The target is a YdhG-like domain-containing protein from Flavobacteriia: MVNKTQPNNEPVVTYLNTIEPQQKRQDCLRLLEIMEDVMGEKARMWGDMIGVGTYHYKYETGREGDFFIIGFAPRSKNISIYATAYNEQLDKKKADLGKVKLGKSCIYINKLSDISEDKLRVVLKESIIINKERYP

The starting antibody Fv, with heavy (HC) and light (LC) chains each numbered sequentially: VH: QVQLVQSGAELKKPGASVKLSCKASGYTPPIEFISWVKQATGQGLEWIGEIHLDEGDTYYNEKFKGRATLTADKSTSTAYMELRSLRSEDSAVYFCAREWAPTDISIWGTGTTVTVSS VL: DIQMTQSPSSLSASVGDRVTITCKASDHSNYPVAWYQQKPGQAPRLLISGNGELYTGVPSRFSGSGTGKDYTLTISSLQPEDFATYYCQQPSIYRSTFGGGTKVEIK

Structure prediction before any mutation:
Amino acid sequence: MVNKTQPNNEPVVTYLNTIEPQQKRQDCLRLLEIMEDVMGEKARMWGDMIGVGTYHYKYETGREGDFFIIGFAPRSKNISIYATAYNEQLDKKKADLGKVKLGKSCIYINKLSDISEDKLRVVLKESIIINKERYP
Amino acid sequence: QVQLVQSGAELKKPGASVKLSCKASGYTPPIEFISWVKQATGQGLEWIGEIHLDEGDTYYNEKFKGRATLTADKSTSTAYMELRSLRSEDSAVYFCAREWAPTDISIWGTGTTVTVSS
Amino acid sequence: DIQMTQSPSSLSASVGDRVTITCKASDHSNYPVAWYQQKPGQAPRLLISGNGELYTGVPSRFSGSGTGKDYTLTISSLQPEDFATYYCQQPSIYRSTFGGGTKVEIK
């Protein structure tokens, strides 16, 4: 029995329905909808992260692998949003989302209502474009 | 498990250059940030600069701009820092710190001691 | 550049004490402060990431707090292995700076 990848997001939804408190669970379910809509694909579990889209990387040494393009993870104190592309222009747009803190390649929010969903969609779309230019 | 191997200790004269290396082995995610940090004996940590391997961009502390050059060789997973026009205050331990996003892996090397003496 | 002013520069405390270290940024940043521990002869070790989360393997007696310009690292009950120097860091990927360090000595 192989259960690595399913044609839908049922493993993701099952995981998210275990998240407490209810506010965080609802925010994560809404993030799932936003990211699947922006990417046009269903999400998958990547360890403890939810990822949408896949790109392939290959180093000259022959090391290679796949990874997700955009994603998020519920964490103990916040929600991590992975818009992993970075440059100064995009980082200004990340900072303008609302009440956020920024990591090197991620955005931390306490709750989804602290940010603009419309601006989040722009940041995610730009991150996808940059990723696809880097990993065609 | 990821391990960082930094090059061995260096003894240099004033005015010389040094090129230090920092090699990662094991799993390497696609997005890497490599920082270099100076610590003179009994002193605090001083950020020198950072290279972003995915984009190739470099960023420098103004104090070291013009003397430090950060490069990397993706084929060997090795980052380099070259420091030119060495002087006695450059005597320090030089750490590399590597972060891999979005896996939240952050690992420091054990440092390379550089001694600059006449 | 954002300068990080860390205080105190050193302190002495007993096992079991609550220890608080402060770090003040010279300006506001959306890149929150990370905290490091360094023991003599060793590389720094990440304790608290920029989002306030404990790094993997860090004991729960460590915590970070603060927003805007003012940040604290707290050790709720000092242990013998916590004798070390602690650094705050503003971890922007374009410009990063460290605080001057706080040496914690056991009485």
């Amino acid at each position: 029995m192989v259960n690595k990848t399913q044609p839908n997001n049922e493993p993701v939804v099952t995981y998210l329905n275990t998240i407490e408190p209810q506010q965080k669970r609802q925010d994560c379910l809404r993030l799932l909808e936003i990211m699947e809509d922006v990417m046009g694909e269903k999400a998958r579990m990547w360890g403890d992260m939810i990822g949408v889209g896949t790109y392939h990387y290959k180093y000259e040494t022959g090391r290679e692998g796949d990874f997700f393009i955009i994603g998020f993870a519920p964490r103990s104190k916040n929600i991590s949003i992975y818009a992993t592309a970075y440059n100064e222009q995009l980082d200004k747009k990340k900072a303008d989302l609302g009440k956020v803190k920024l990591g090197k390649s991620c955005i931390y929010i306490n709750k989804l209502s602290d940010i603009s969903e419309d601006k989040l969609r722009v940041v995610l779309k730009e991150s996808i474009i940059i990723n696809k230019e880097r990993y065609p | 498990q990821v391990q960082l191997v930094q090059s061995g200790a260096e003894l240099k004269k004033p005015g010389a250059s040094v090129k230090l290396s920092c090699k990662a082995s094991g799993y390497t995610p696609p997005i890497e940030f490599i920082s270099w940090v100076k610590q003179a004996t009994g002193q605090g940590l001083e950020w020198i600069g950072e290279i972003h391997l995915d984009e190739g961009d470099t960023y420098y502390n103004e104090k070291f701009k013009g003397r430090a050059t950060l490069t990397a060789d993706k084929s060997t997973s090795t980052a380099y820092m070259e420091l030119r026009s060495l002087r006695s205050e450059d005597s320090a331990v030089y750490f590399c710190a590597r972060e891999w996003a979005p896996t939240d892996i952050s690992i420091w090397g054990t440092g390379t001691t550089v001694t600059v003496s006449s | 550049d954002i300068q990080m002013t860390q205080s105190p520069s050193s302190l002495s405390a007993s096992v079991g004490d609550r220890v608080t270290i402060t770090c003040k940024a010279s300006d506001h940043s959306n890149y929150p402060v990370a905290w490091y521990q360094q023991k003599p002869g060793q590389a720094p070790r990440l304790l608290i990431s920029g989002n306030g989360e404990l790094y993997t393997g860090v004991p729960s007696r460590f915590s970070g707090s603060g927003t805007g310009k003012d940040y604290t690292l707290t050790i709720s009950s000092l242990q013998p292995e916590d004798f070390a120097t602690y650094y705050c860091q503003q971890p922007s990927i374009y410009r990063s700076t460290f605080g001057g360090g706080t040496k914690v000595e056991i009485k």

All structures and outcomes here come from a structure prediction model rather than from measurement, and real binding may differ.

Q: HC I31 rests against target T84, while LC N30 touches target L102 and shares a backbone hydrogen bond with it. What happens when both shrink, in HC I31V/LC N30G?

A: The calculation disfavors this variant and cannot place it reliably on the target. Valine offers less packing surface and glycine may loosen its loop, but either mutation could be responsible.

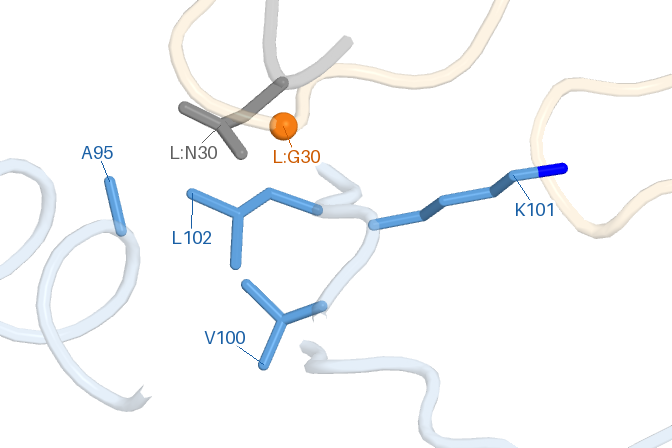
LC N30G beside target A95, V100, K101 and L102, with the old side chain gray, the new residue orange and target residues blue. Each close-up shows one of several predicted models, with close polar atoms joined by dashes; a bond that most other predictions lack is treated as absent in the text.

Q: HC F33 lies against target Y86 and K104, and LC E53 hydrogen-bonds to target S76 and the K77 backbone. How does HC F33V/LC E53H fare?

A: It scores below the parent sequence, with no dependable arrangement of the complex. Valine probably cannot fill the ring's space, and histidine may not reproduce glutamate's hydrogen bonds.

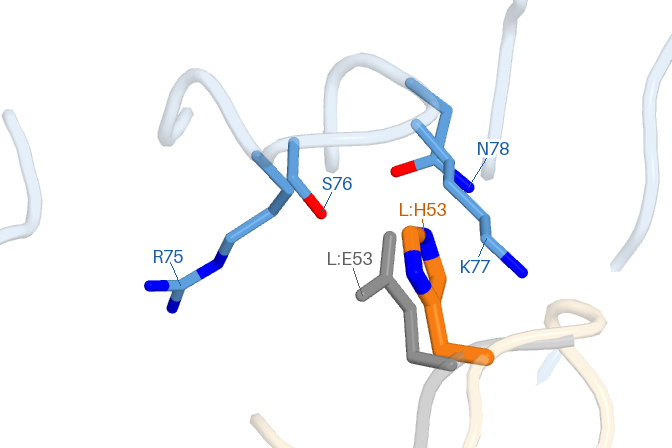
LC E53H with target R75, S76, K77 and N78.

Q: HC G26 only grazes target R63. What about HC G26L/LC E53T, which again replaces the glutamate bonded to target S76 and K77?

A: The predicted effect is negative, and the binding geometry is uncertain. Both replacements of LC E53 remove a carboxylate, which suggests that it matters, although neither is tested alone.

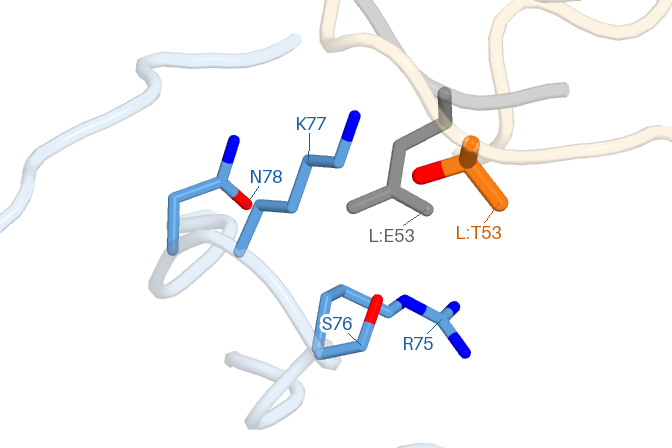
LC E53T near target R75, S76, K77 and N78.

Q: LC Y94 contacts target E88 and D91, hydrogen-bonding to D91 and the backbone of N87 and E88. HC I31 touches target T84. What follows from HC I31L/LC Y94F?

A: The pair is predicted to be tolerated, scoring about level with the parent sequence, and is not carried forward. LC F94 loses the hydrogen bonds but lies against target N87, E88 and D91. The HC L31 backbone bonds to target Y59, while HC E55 loses touch with target Y86. The ring at LC 94 may matter more than its hydroxyl.

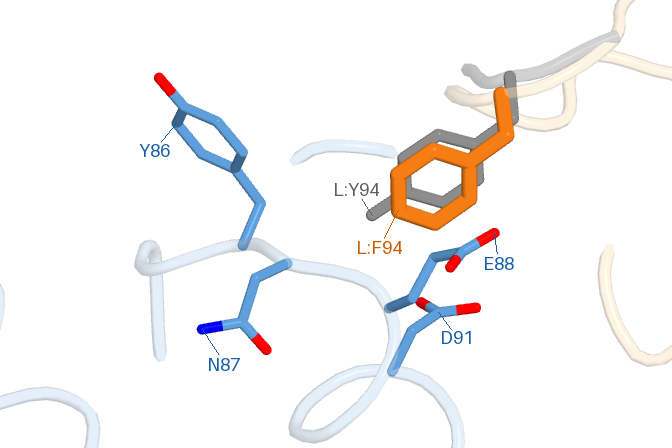
LC Y94F among target Y86, N87, E88 and D91.

Q: HC P30 sits against target Y55 and Y57, and HC H52 against target Y86. What do larger rings do here, in HC P30F/H52Y?

A: They are predicted to be damaging, and no trustworthy complex emerges. Proline may hold the first HC loop in a useful shape, or either ring may be too bulky.

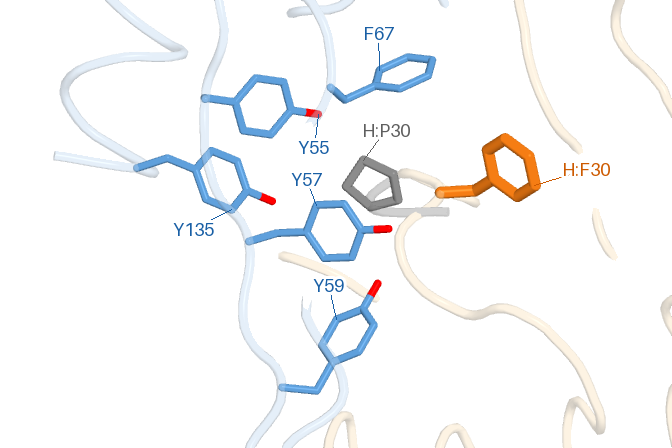
HC P30F, laid onto the parent sequence's pose, with target Y55, Y57, Y59, F67 and Y135.

Q: HC S35 just reaches target K104, and LC N51 leans on target Y108. Where does HC S35D/LC N51Y land?

A: It scores below the parent sequence, with its position on the target unresolved. An acid near lysine looks attractive, but HC E50 and E99 already pair with target K104, so a third may crowd like charges together. The tyrosine may also lack room.

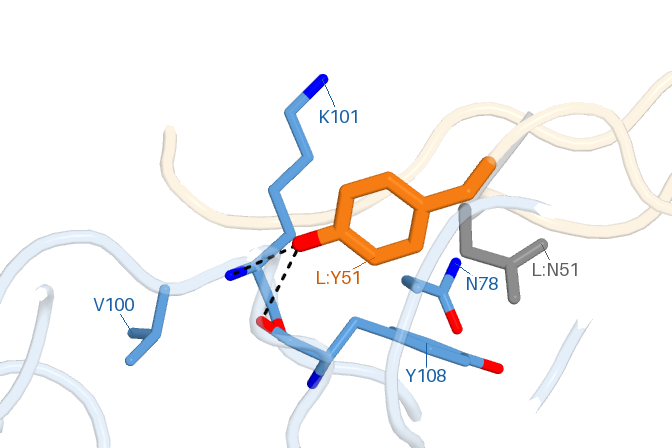
LC N51Y alongside target N78, V100, K101 and Y108.

Q: HC I31 meets target T84, and LC Y31 covers target L102. What is the effect of HC I31L/LC Y31E?

A: The variant is disfavored by the calculation, which settles on no clear placement. Since HC I31L is tolerated alongside LC Y94F, suspicion falls on LC Y31E: a charged group is a poor substitute for a ring against leucine.

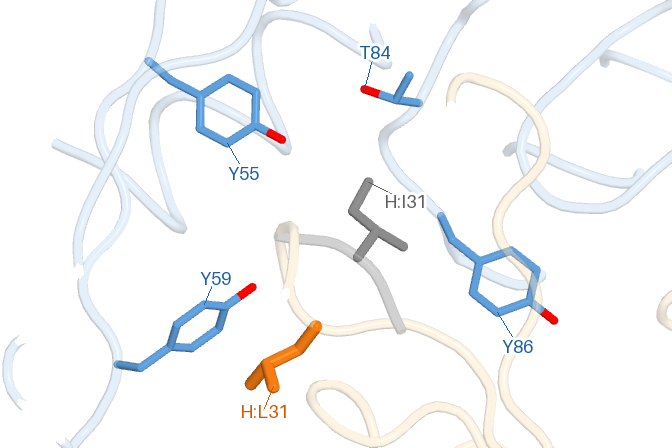
HC I31L with target Y55, Y59, T84 and Y86.

Q: HC H52 and E55, in the second HC loop, both touch target Y86. How does HC H52D/E55L compare?

A: The predicted effect is positive, and this variant becomes the parent sequence. HC D52 hydrogen-bonds to target Y86, and HC L55 lies along target R134. HC Y59 also gains contact with target Y86, and HC D104 bonds to the target K104 backbone, though the salt bridge from HC D54 to target R134 is lost. A short acceptor plausibly suits the tyrosine hydroxyl, and leucine the arginine's hydrocarbon stem, but their contributions cannot be separated.

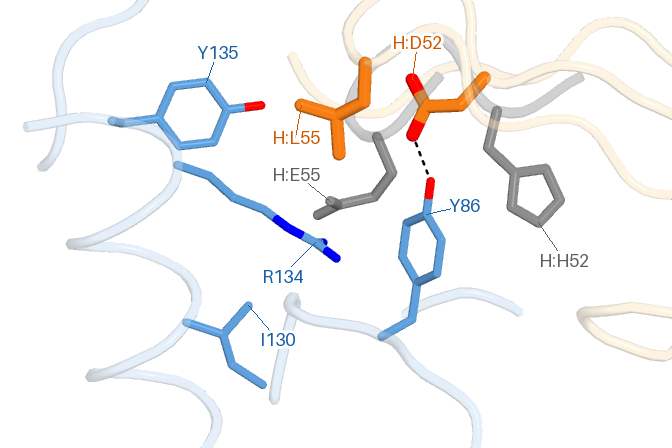
HC H52D/E55L with target Y86, I130, R134 and Y135.

Q: The HC P29 backbone hydrogen-bonds to target Y59, while LC S96 has no consistent partner. What comes of HC P29N/LC S96W?

A: It scores below the new parent sequence. HC N29 merely brushes target Y59, LC W96 hardly reaches target K104, and LC G52 loses its backbone bond to target K77. The rigid proline may have been positioning its own backbone for bonding.

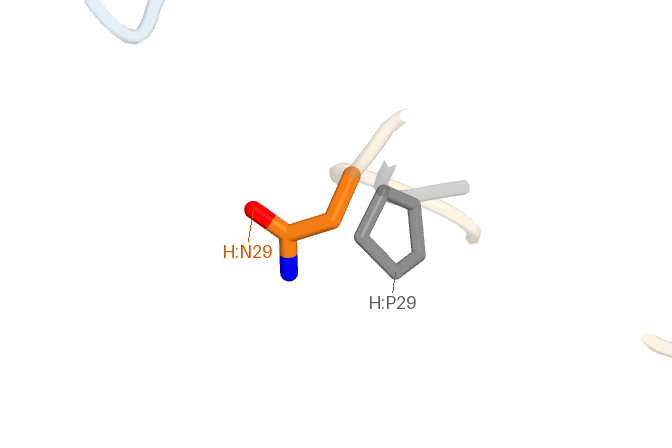
HC P29N, with no target residue near enough to be drawn.

Q: HC A101 touches target K104, and LC I93 touches target Y86 and K104. How is HC A101L/LC I93H received?

A: The calculation disfavors it. HC L101 contacts target K104 and S105, and LC H93 keeps its partners while bonding to the target K104 backbone. HC T28 and K74 gain contacts with target R63 and E60, respectively. However, HC F33 and D104 lose their hold on target K104, and HC P30 leaves target Y55. The new side chains may disturb a good fit around the lysine.

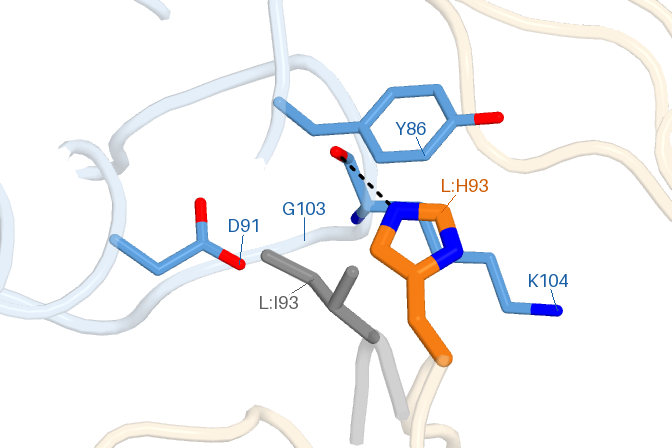
LC I93H beside target Y86, D91, G103 and K104.

Q: The LC G52 backbone bonds to target K77, and LC Y94 engages target N87, E88 and D91. What if each takes a charge opposite to that of its neighbors, in LC G52E/Y94K?

A: This is predicted to be severely damaging, and no convincing complex forms. Complementary charges apparently cannot make up for what is removed, perhaps the ring's flat surface or a backbone turn that needs glycine.

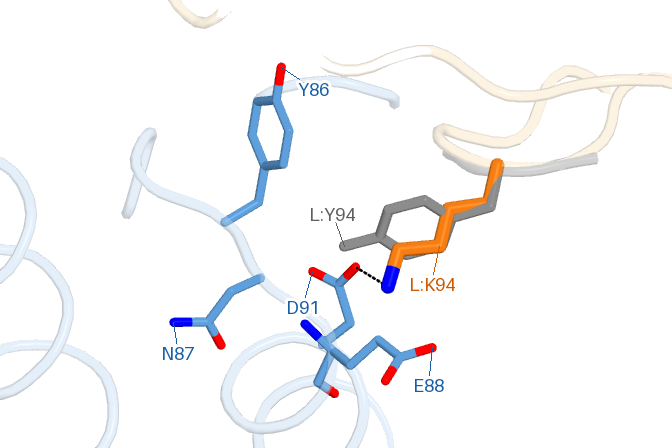
LC Y94K with target Y86, N87, E88 and D91.

Q: HC I31 still rests on target T84, and LC P32 sits against target K101, L102 and Y108. What does HC I31K/LC P32V do?

A: It is favored by the calculation, and both mutations join the parent sequence. LC V32 keeps those contacts and adds a backbone hydrogen bond with target L102, plausibly because valine has the amide hydrogen that proline lacks. HC K31 still touches target T84, and its backbone bonds to target Y59. HC G26 and T28 gain bonds to target R63, while HC P30 leaves target Y55 and LC Y94 loses its bond to target N87. Either mutation may drive the gain.

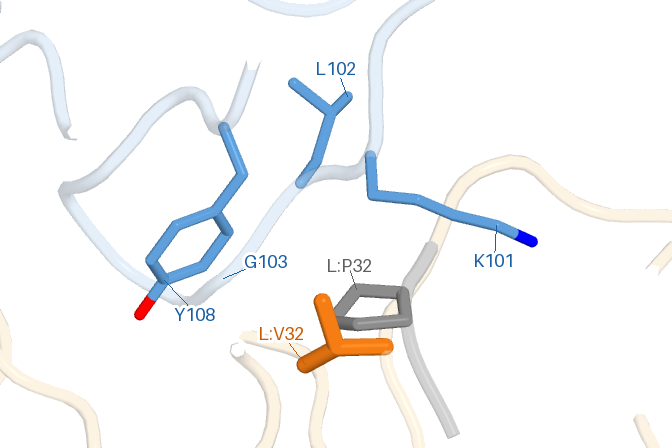
LC P32V next to target K101, L102, G103 and Y108.

Q: HC E32 lies against target Y59 and bonds to it through the backbone. LC N51 touches target Y108, and its backbone bonds to target N78. What happens on trimming both, in HC E32A/LC N51G?

A: The predicted effect is neutral, and the parent sequence stays. LC G51 keeps its backbone bond, but HC A32 only skims target Y59, and HC T28 and D52 shed some contacts. The contacts do not explain why these losses cost so little.

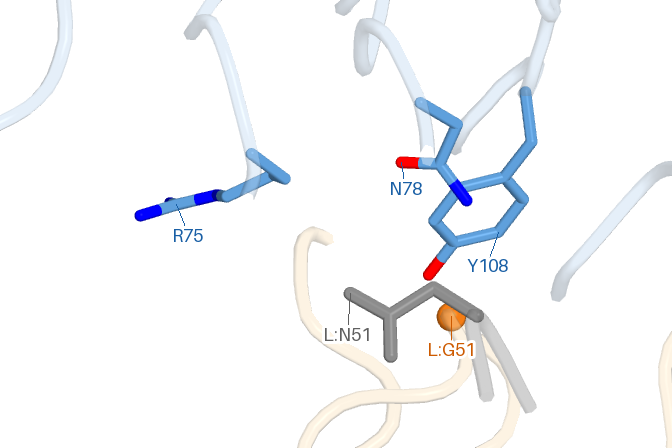
LC N51G near target R75, N78 and Y108.

Q: HC I105 makes no lasting contact with the target, and LC P91 scarcely meets target K104. What should we expect from HC I105S/LC P91L?

A: The pair is predicted to be advantageous and is kept. HC S105 still has no steady partner, and LC L91 only grazes target L102 and K104. Elsewhere, HC K31 gains contact with target F67, and the backbones of HC P102 and LC G64 bond to target Y82 and K77, respectively, while HC D52 loses packing against target Y86. Direct contacts do not explain the gain, which may come from the loops settling differently.

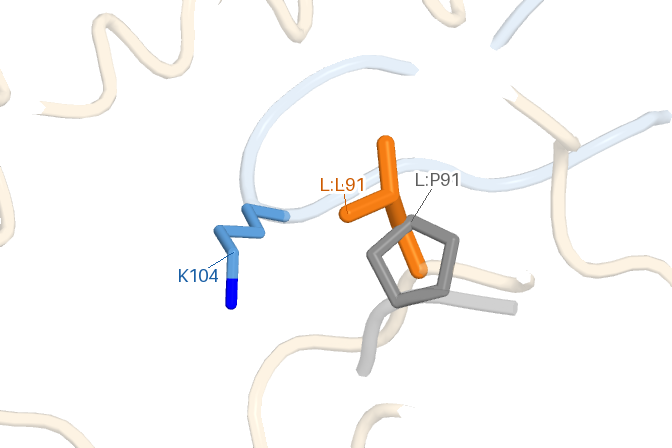
LC P91L with target K104.

This variant is the best overall and scores far above the start in the calculation. It carries HC I31K/H52D/E55L/I105S and LC P32V/P91L, and its interface is predicted with confidence.

Its sequence: VH: QVQLVQSGAELKKPGASVKLSCKASGYTPPKEFISWVKQATGQGLEWIGEIDLDLGDTYYNEKFKGRATLTADKSTSTAYMELRSLRSEDSAVYFCAREWAPTDSSIWGTGTTVTVSS VL: DIQMTQSPSSLSASVGDRVTITCKASDHSNYVVAWYQQKPGQAPRLLISGNGELYTGVPSRFSGSGTGKDYTLTISSLQPEDFATYYCQQLSIYRSTFGGGTKVEIK

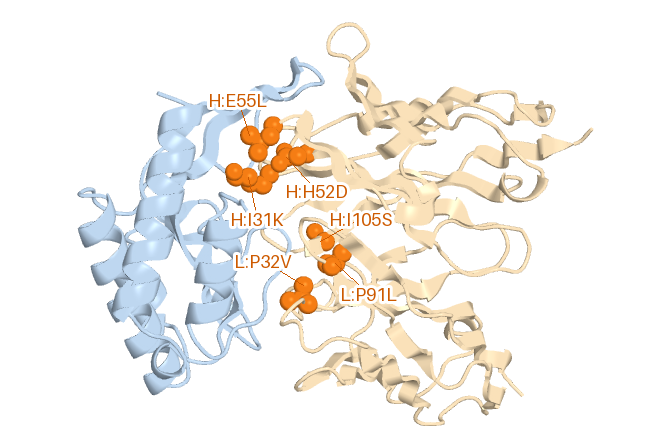
The whole final complex, with the target pale blue, the binder pale orange and side chains that differ from the start as orange spheres.

What, then, does this target want from a binder? The predictions favor enclosing target K104 with the acids HC E50 and E99 and the nonpolar HC F33 and LC I93, which also meet target Y86. Around target Y86 and R134, they favor a short acceptor at HC 52 together with leucine at HC 55. An aromatic ring at LC 94 appears to suit the patch at target D91, as does one at LC 31 against target L102.

Backbone hydrogen bonds carry much of the remaining modelled interface: HC P29, K31 and E32 bond to target Y59, and LC N30 and V32 to target L102. Lysine at HC 31 with valine at LC 32 is favored, as is serine at HC 105 with leucine at LC 91.

The predictions argue against replacing HC P29 or P30, changing LC G52 or E53, putting charges in place of the contacting tyrosines, and adding bulk or more acid around target K104. Because every mutation is tried with a partner, each single-position preference remains an inference.